User: The target is ribosome-binding factor A from a Gammaproteobacteria bacterium.

Target sequence: MPREFTRNVRIAEAIRRITAPEIDSLARAAGLGMVTITDVNVASDLSIACIYVSVYGTSSAPTKLEPLRDALPQLRSKVAHELRLKKMPKLIFELDKSVSHGARISELLSSPKSRH

Starting nanobody, numbered sequentially along the chain: QVKLEESGGGLVQAGGSLRLSCAASGSISGISLVGWFRQAPGKEREFVADILVLSGITYYADSVKGRFTIYRDNYKNTVYLQMNSLKPEDTAVYYCNAFILSLDEDYWGQGTQVTVSS

Computed backbone of the complex, before any changes:
């Protein structure tokens, strides 16, 4: 994380906090198992925000994100309201495929997130 | 432009409590986040806590979780940091920060000294 806490980083952290409870609820209702936000990236001009998720549960592959994507209008509205944005970034979901069971454990042990 | 005034700093013994206040004035429309940062001598400024102005959703640095509480009061335009179970390691100048996301603008207070003696 940059030392001065850039605009993009603060917006990404806010998007994570605002959307995580609703994403968790939608995922459980849709039978997707446990969905975790692994990262949020926001373009510097605020045109797009990508919410990376990993899915742990009943489906082995490929994971369908349509239930989460169907909720994007409501999520965008909530984020825009909370952040007082006149121009809201396009929100998209991506499946975070960088993590497998073995690689996930290794990342948790060595990454900043795993030390909490 | 936004003006932030911190207050509530001081000298306190370890295990004690202080409440910092940050009063915002000026063009405060559009502030998205208000938070606290701190800087100890010889160290870089570090994040302490922040709050989303509209919803009140909070976030804390790990070093202060369970001991510090950030909240808004009913008198609007003021954010508080309740600091309990203070440790000598909490000694720093505490800065209030307001962020207007739509304008990509940060505003900082002048800082208030917190000194925790053993």
């Amino acid at each position: 994380m940059p030392r001065e806490f850039t605009r993009n980083v603060r917006i990404a952290e806010a998007i994570r906090r605002i959307t995580a409870p609703e994403i968790d609820s939608l995922a459980r209702a849709a039978g997707l198992g446990m969905v975790t936000i692994t990262d949020v990236n926001v373009a510097s001009d605020l045109s797009i925000a990508c919410i990376y998720v990993s899915v742990y549960g009943t489906s082995s592959a490929p994971t369908k994100l349509e239930p989460l994507r169907d909720a994007l209008p409501q999520l965008r509205s909530k984020v825009a309201h909370e952040l007082r944005l006149k121009k809201m970034p396009k929100l998209i979901f991506e499946l975070d495929k960088s993590v497998s069971h073995g690689a996930r454990i290794s990342e948790l042990l060595s990454s900043p997130k795993s030390r909490h | 432009q936004v003006k932030l005034e911190e207050s509530g700093g001081g000298l306190v013994q370890a295990g004690g409590s202080l409440r910092l206040s940050c009063a915002a004035s000026g063009s405060i429309s559009g502030i998205s986040l208000v938070g606290w940062f701190r800087q100890a001598p010889g160290k870089e400024r570090e994040f302490v806590a922040d709050i989303l102005v509209l919803s009140g959703i909070t976030y804390y640095a790990d070093s202060v979780k369970g001991r510090f509480t950030i909240y808004r009061d009913n008198y609007k335009n003021t954010v508080y940091l309740q600091m309990n179970s203070l440790k000598p390691e909490d000694t720093a100048v505490y800065y209030c920060n307001a962020f207007i996301l739509s304008l990509d603008e940060d505003y900082w207070g002048q800082g208030t000294q917190v000194t925790v003696s053993s």

Expert: All structures and binding effects discussed here are computed predictions, not measurements.

User: What do D50→A and L54→F, both in CDR2, do to the nanobody?

Expert: They make it a far poorer predicted binder, so the start remains the working design. D50 forms salt bridges with target R10 and R17, while L54 rests against target H81, E82 and R84. The variant has no reliable pose. Removing a charge that pairs with two arginines could be costly, but so could the bulkier ring.

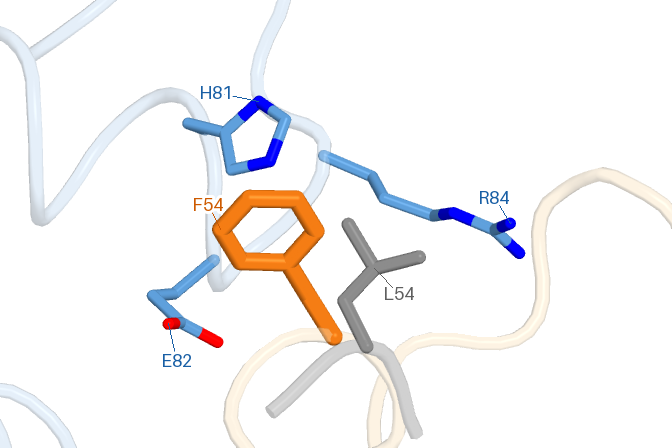
L54→F, laid onto the earlier pose near target H81, E82 and R84, with the old side chain gray, the new one orange and target residues blue. Each close-up shows one of several predicted models, with close polar atoms joined by dashes; the discussion ignores those that don't recur across predictions.

User: What about I31→S in CDR1 with D104→I in CDR3?

Expert: The pair scores below the working design. I104 still touches target R7 but cannot form aspartate's salt bridge. S31 lies against target L83, without the backbone hydrogen bond I31 makes to target R84. The pose shifts and other hydrogen bonds go too, so neither substitution can be singled out.

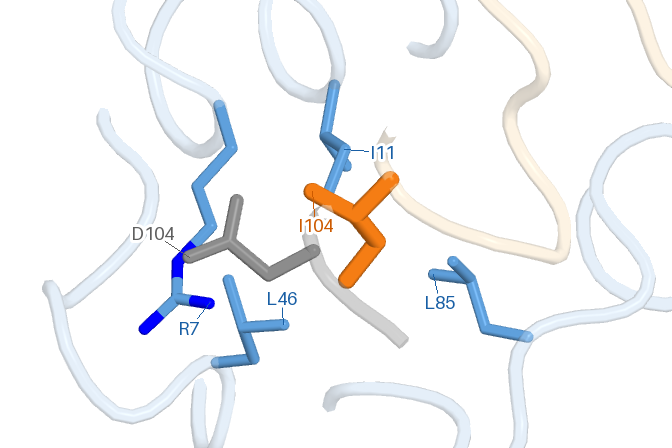
D104→I beside target R7, I11, L46 and L85.

User: And L54→D with L101→I in CDR3?

Expert: This variant is predicted to bind more tightly and becomes the working design. D54 trades packing for a salt bridge with target R84, though it sits near the like charge of target E82. I101 gives up a backbone hydrogen bond to target R7, but adds target L85 to its contacts with I11 and L83. Either substitution could be responsible.

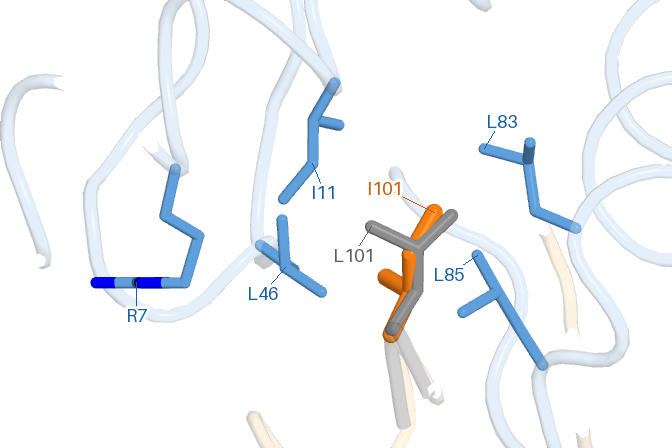
L101→I among target R7, I11, L46, L83 and L85.

User: How does L33→V in CDR1 fare?

Expert: The predicted effect is strongly negative. L33 only grazes target R10 and R17, yet with valine no dependable pose emerges. Such faint contacts don't explain the loss; leucine may help support the binder's own loops.

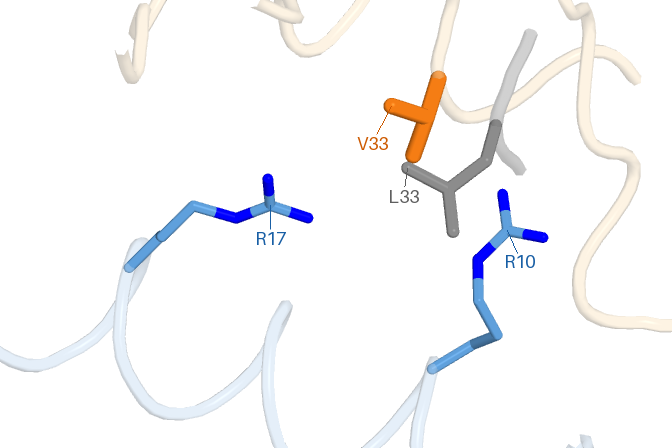
L33→V near target R10 and R17.

User: What happens with D54→L?

Expert: It gives a better predicted binder and is carried forward. The restored leucine lies against target H81, E82 and R84, which apparently outweighs a salt bridge made beside a repelling acid. The working design now differs from the start only by L101→I, so that substitution earns the credit for the earlier gain.

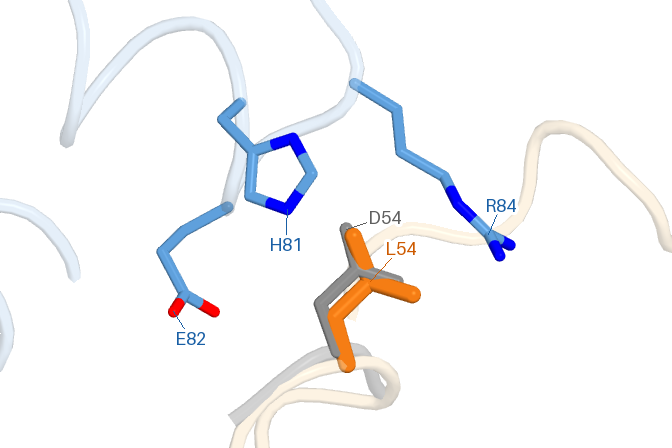
D54→L beside target H81, E82 and R84.

User: What does I101→M do?

Expert: It scores far below the working design. Methionine keeps target I11 and L83 and reaches target R10 and the backbone-bonding position beside R7, but leaves L85. The binder also loses the salt bridges from D50 to target R10 and from D104 to target R7. The longer, flexible chain seems to fit this hydrophobic patch less well and unsettle the nearby charge pairs.

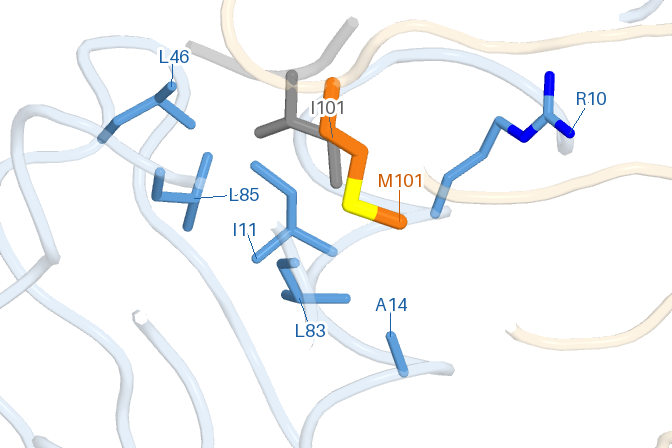
I101→M among target R10, I11, L83 and L85.

User: And I31→K?

Expert: The variant is predicted to bind much more weakly. The backbone hydrogen bond to target R84 disappears, and lysine only brushes that residue. A positive charge near arginine may be unwelcome, and isoleucine may also hold CDR1 in the shape that bond needs.

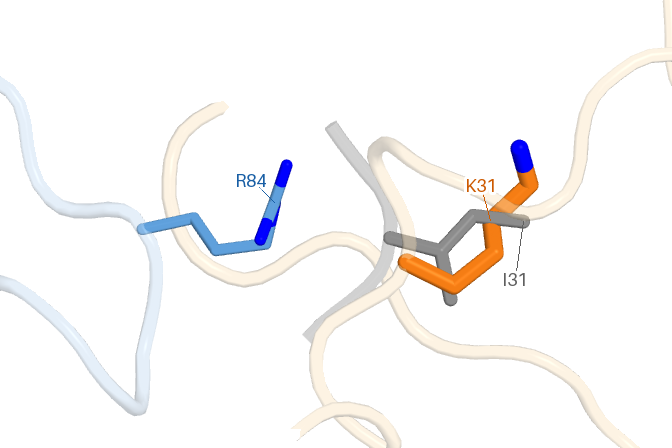
I31→K near target R84.

User: How about G30→S in CDR1 with I101→A?

Expert: Together they make a poorer predicted binder. Position 30 hardly meets target R84 either way. A101 gains a backbone hydrogen bond to target R7 but keeps only I11 of the three hydrophobic partners. An underfilled patch is the likelier cause, though the serine may contribute.

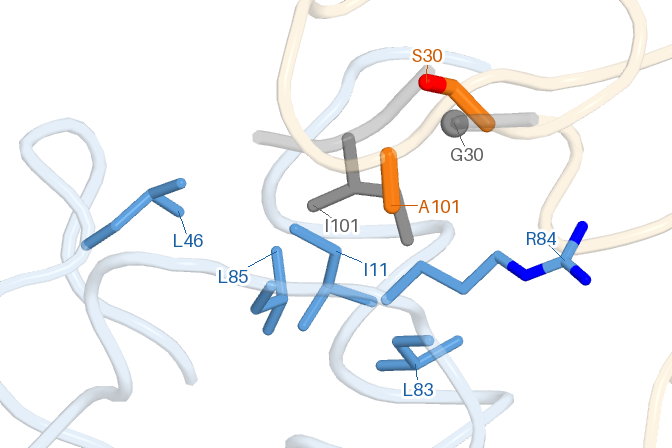
I101→A and G30→S near target I11, L83, R84 and L85.

User: What comes of S32→V in CDR1 with S102→I in CDR3?

Expert: The predicted effect is large and negative. S32 hydrogen-bonds to the backbone of target L83; valine touches target L83 and R84 but has no hydroxyl for that bond. Binder positions 102 and 101 both lose their hold on target L85. Either change could account for the drop.

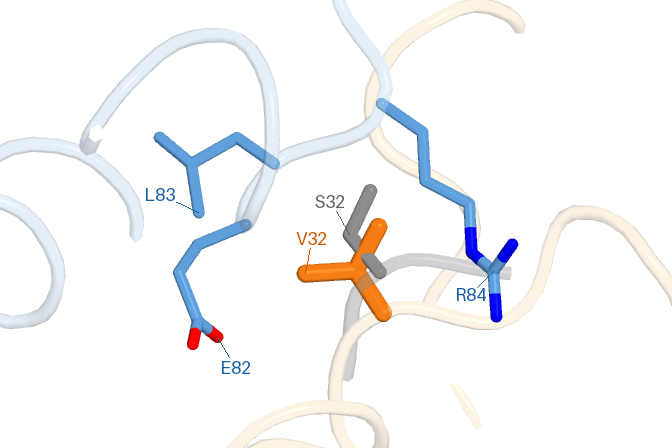
S32→V beside target E82, L83 and R84.

User: And I28→P in CDR1 with S55→E in CDR2?

Expert: The variant scores about level with the working design, which stays. I28 only skims target R84, and proline makes no lasting contact. E55 exchanges serine's hydrogen bonds to target E82 for packing beside a like charge. That looks unfavorable, but may be offset by new contacts, including binder I57 against target I18.

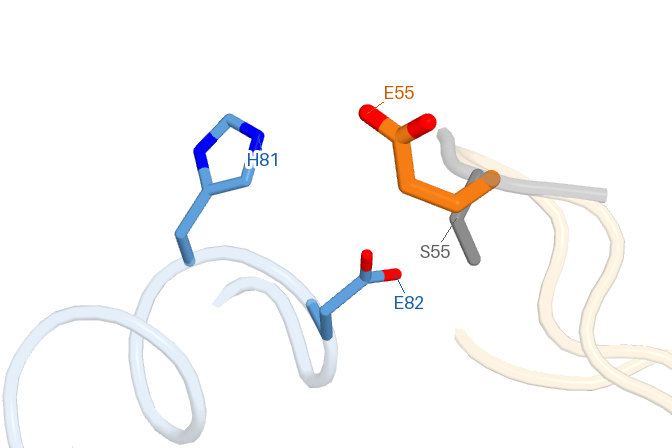
S55→E near target H81 and E82.

User: What about S32→D with L52→I in CDR2?

Expert: This is a much poorer predicted binder. D32 gains a salt bridge with target R84 but loses both the hydrogen bond and the packing with target L83. I52 adds target A14 and L83 to leucine's contact with I18. Losing the serine's bond is a plausible cause, though the pair can't be separated here.

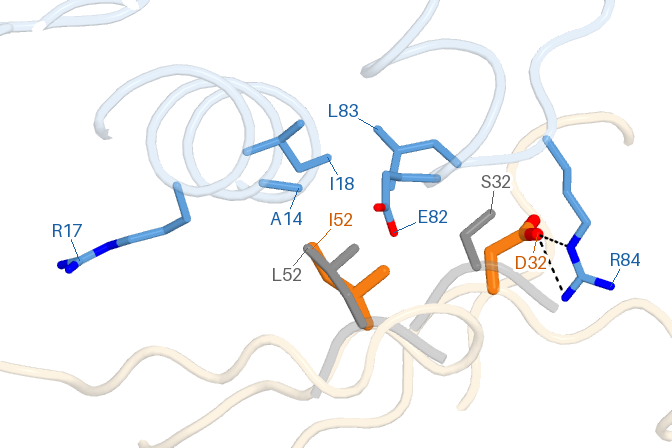
L52→I and S32→D near target A14, I18, L83 and R84.

User: How do L52→G and S55→H fare?

Expert: They score far below the working design, and no trustworthy pose is found. Glycine removes the side chain that covers target I18, while histidine replaces the small serine bonded to target E82. A gap, crowding or a more flexible CDR2 could each play a part.

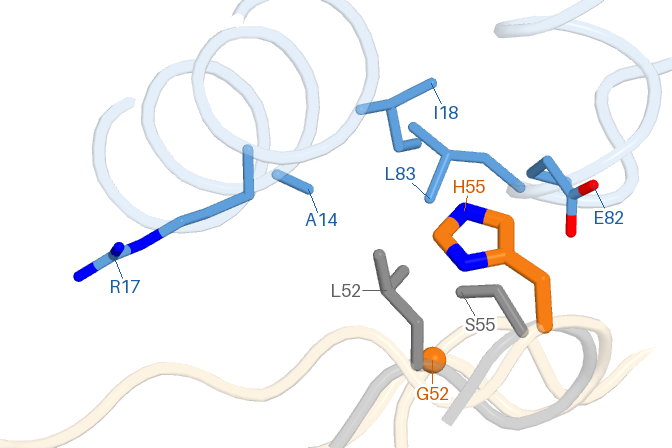
S55→H and L52→G near target A14, R17, I18, E82 and L83.

User: What does S32→T do?

Expert: It is predicted to bind far more weakly. Threonine still touches target L83, but the hydrogen bond to that residue's backbone is gone, even though a hydroxyl remains. The extra methyl probably spoils the geometry. Valine and aspartate lose the same bond, which suggests this site needs serine's small size as well as its hydroxyl.

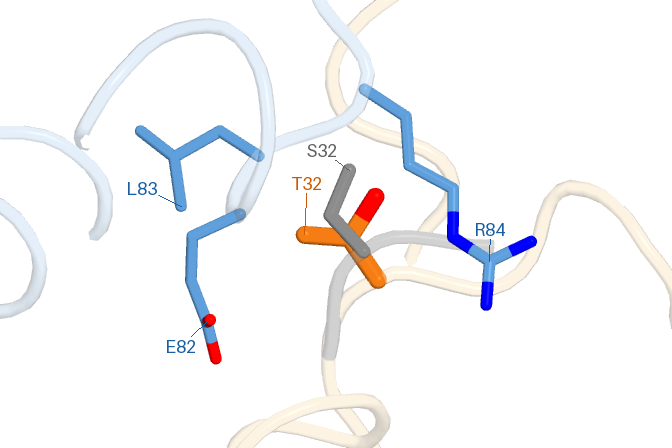
S32→T beside target E82, L83 and R84.

User: And I31→A with F99→I in CDR3?

Expert: The predicted effect is negative. A31 loses the backbone hydrogen bond to target R84, as serine and lysine do. F99 spans target R7, R10 and I11, whereas isoleucine reaches only R10, and binder D106 loses its salt bridge to that arginine. Both substitutions thin the interface, so the cost may be shared.

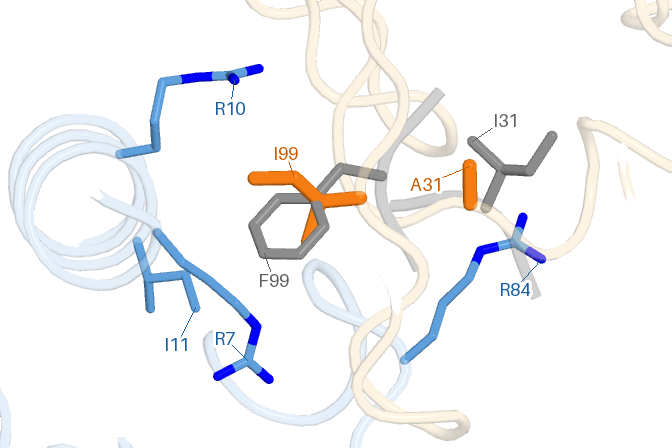
F99→I and I31→A near target R7, R10, I11 and R84.

User: What about I101→V?

Expert: Predicted binding is essentially unchanged, and isoleucine stays. Valine lets go of target L83 but keeps I11 and L85. Both residues branch close to the backbone and reach target L85, which leucine, methionine and alanine miss, so that shape seems to suit the patch.

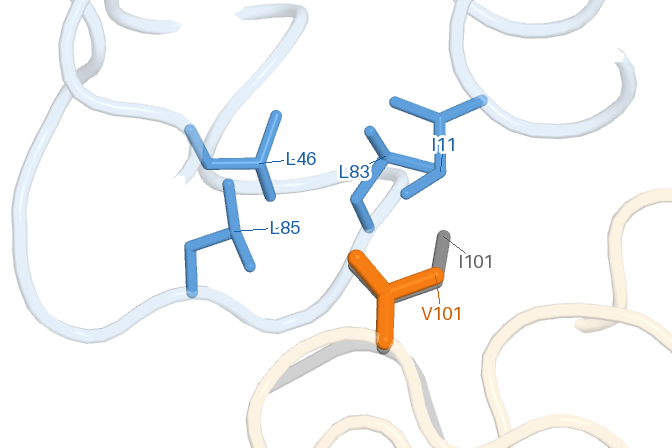
I101→V among target I11, L46, L83 and L85.

User: What happens with L52→I and F99→L?

Expert: The pair scores above the working design and replaces it. I52 extends from target I18 to A14 and E82, while L99 keeps only target R7. Binder L33 now packs against target R10, I57 against target I18, and Y59 hydrogen-bonds to the backbone of target R10. A closer fit along this helix may outweigh the loss of some polar contacts, including the salt bridge from D50 to target R17. Neither substitution is tested alone, but the gain points to S32→D as the trouble in the earlier pairing with I52.

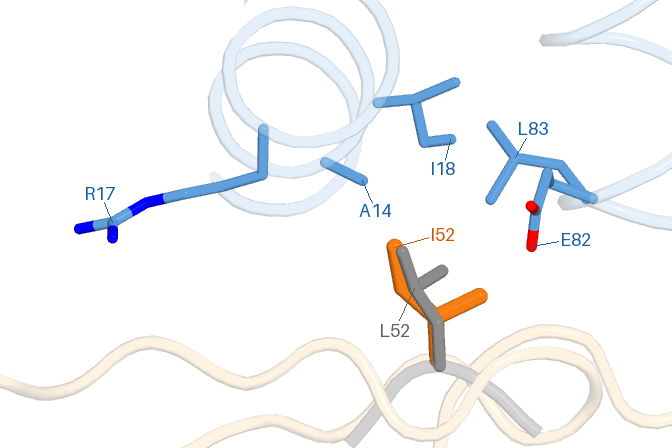
L52→I among target A14, R17, I18, E82 and L83.

User: And I31→S with L33→F?

Expert: That variant is predicted to bind more weakly. F33 reaches beyond target R10 to I11, A14 and L83, but binder Y59 comes away from target A14, and S31 again lacks the backbone bond to target R84. The ring's extra contacts may fail to compensate, or may themselves crowd the site.

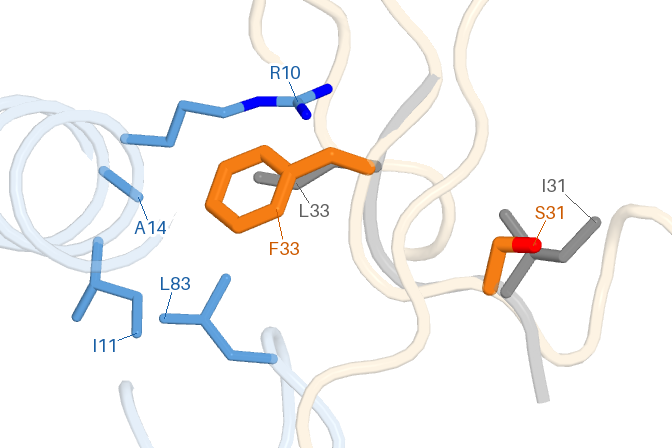
L33→F and I31→S near target R10, I11, A14 and L83, with the old binder laid onto the new pose.

User: How about I52→L with N97→T in CDR3?

Expert: The result is a poorer predicted binder. T97 keeps asparagine's hydrogen bond to target R10, but L52 retreats from target A14 and E82 to I18 alone. Binder Y59 loses its bond to target R10, although D50 regains its bridge to target R17. This fits a preference for isoleucine at 52, without ruling out a cost from threonine.

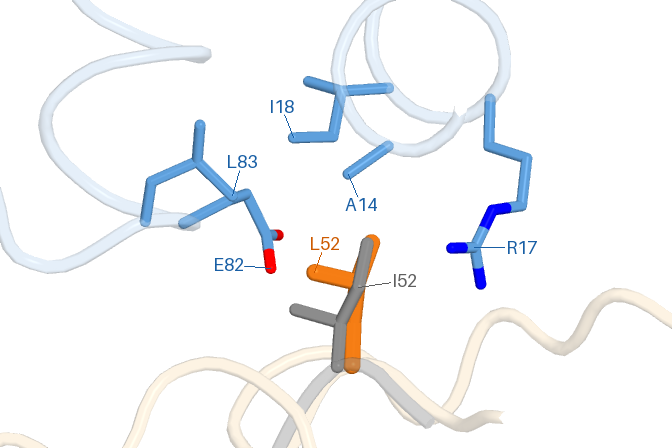
I52→L among target A14, R17, I18, E82 and L83.

User: What do L33→W and V53→I in CDR2 do?

Expert: Their predicted effect is sharply negative. W33 contacts target A14 instead of R10, and position 53 loses its faint touch on target R84. The pose shifts, with binder D50 and F37 both leaving target R10. Tryptophan may be too bulky here, though its effect isn't isolated.

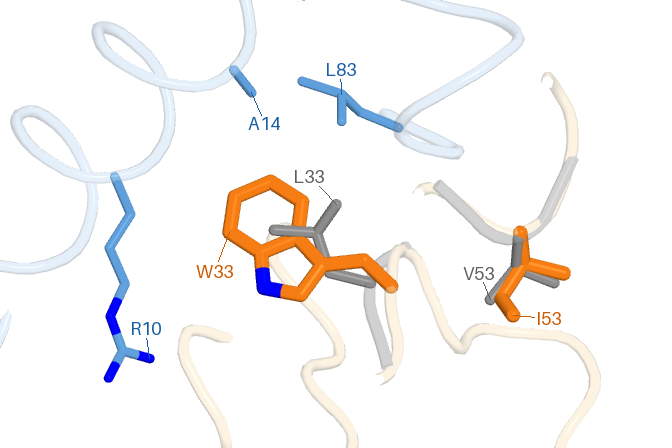
L33→W and V53→I near target R10, A14 and L83, with the old binder laid onto the new pose.

User: Which design is best overall?

Expert: The one carrying L52→I, F99→L and L101→I. It is predicted to bind far more tightly than the start, with a confidently modelled interface.

Final sequence: QVKLEESGGGLVQAGGSLRLSCAASGSISGISLVGWFRQAPGKEREFVADIIVLSGITYYADSVKGRFTIYRDNYKNTVYLQMNSLKPEDTAVYYCNALIISLDEDYWGQGTQVTVSS

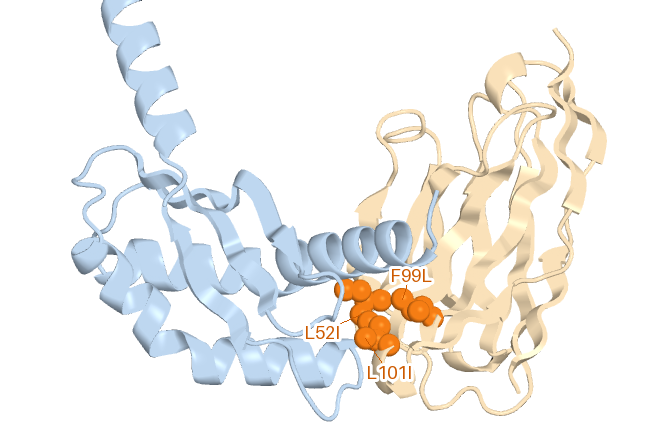
The final complex, with the target pale blue, the binder pale orange and side chains that differ from the start as orange spheres.

User: So what does this target want from a binder?

Expert: The predictions favor compact hydrophobic side chains on its nonpolar surfaces: isoleucine or valine at 101 for the patch around target I11 and L85, and leucine at 54 against target H81 and E82. Isoleucine at 52, facing target A14 and I18, is favored in combination with leucine at 99.

They also favor keeping CDR1's S32, bonded to the backbone of target L83, I31, whose backbone bonds to target R84, and L33 beside target R10. In the final model, aspartates at 50, 104 and 106 pair with target R10, R7 and R3, while N97 and Y59 add hydrogen bonds to R10, though none of these is tested alone.

What they disfavor is anything larger than serine at 32, lysine at 31, valine at 33, methionine at 101 and aspartate at 54. Aromatic rings at 33 and 54 also score poorly, but only in paired trials. Here a well-fitting side chain appears to matter more than an extra salt bridge.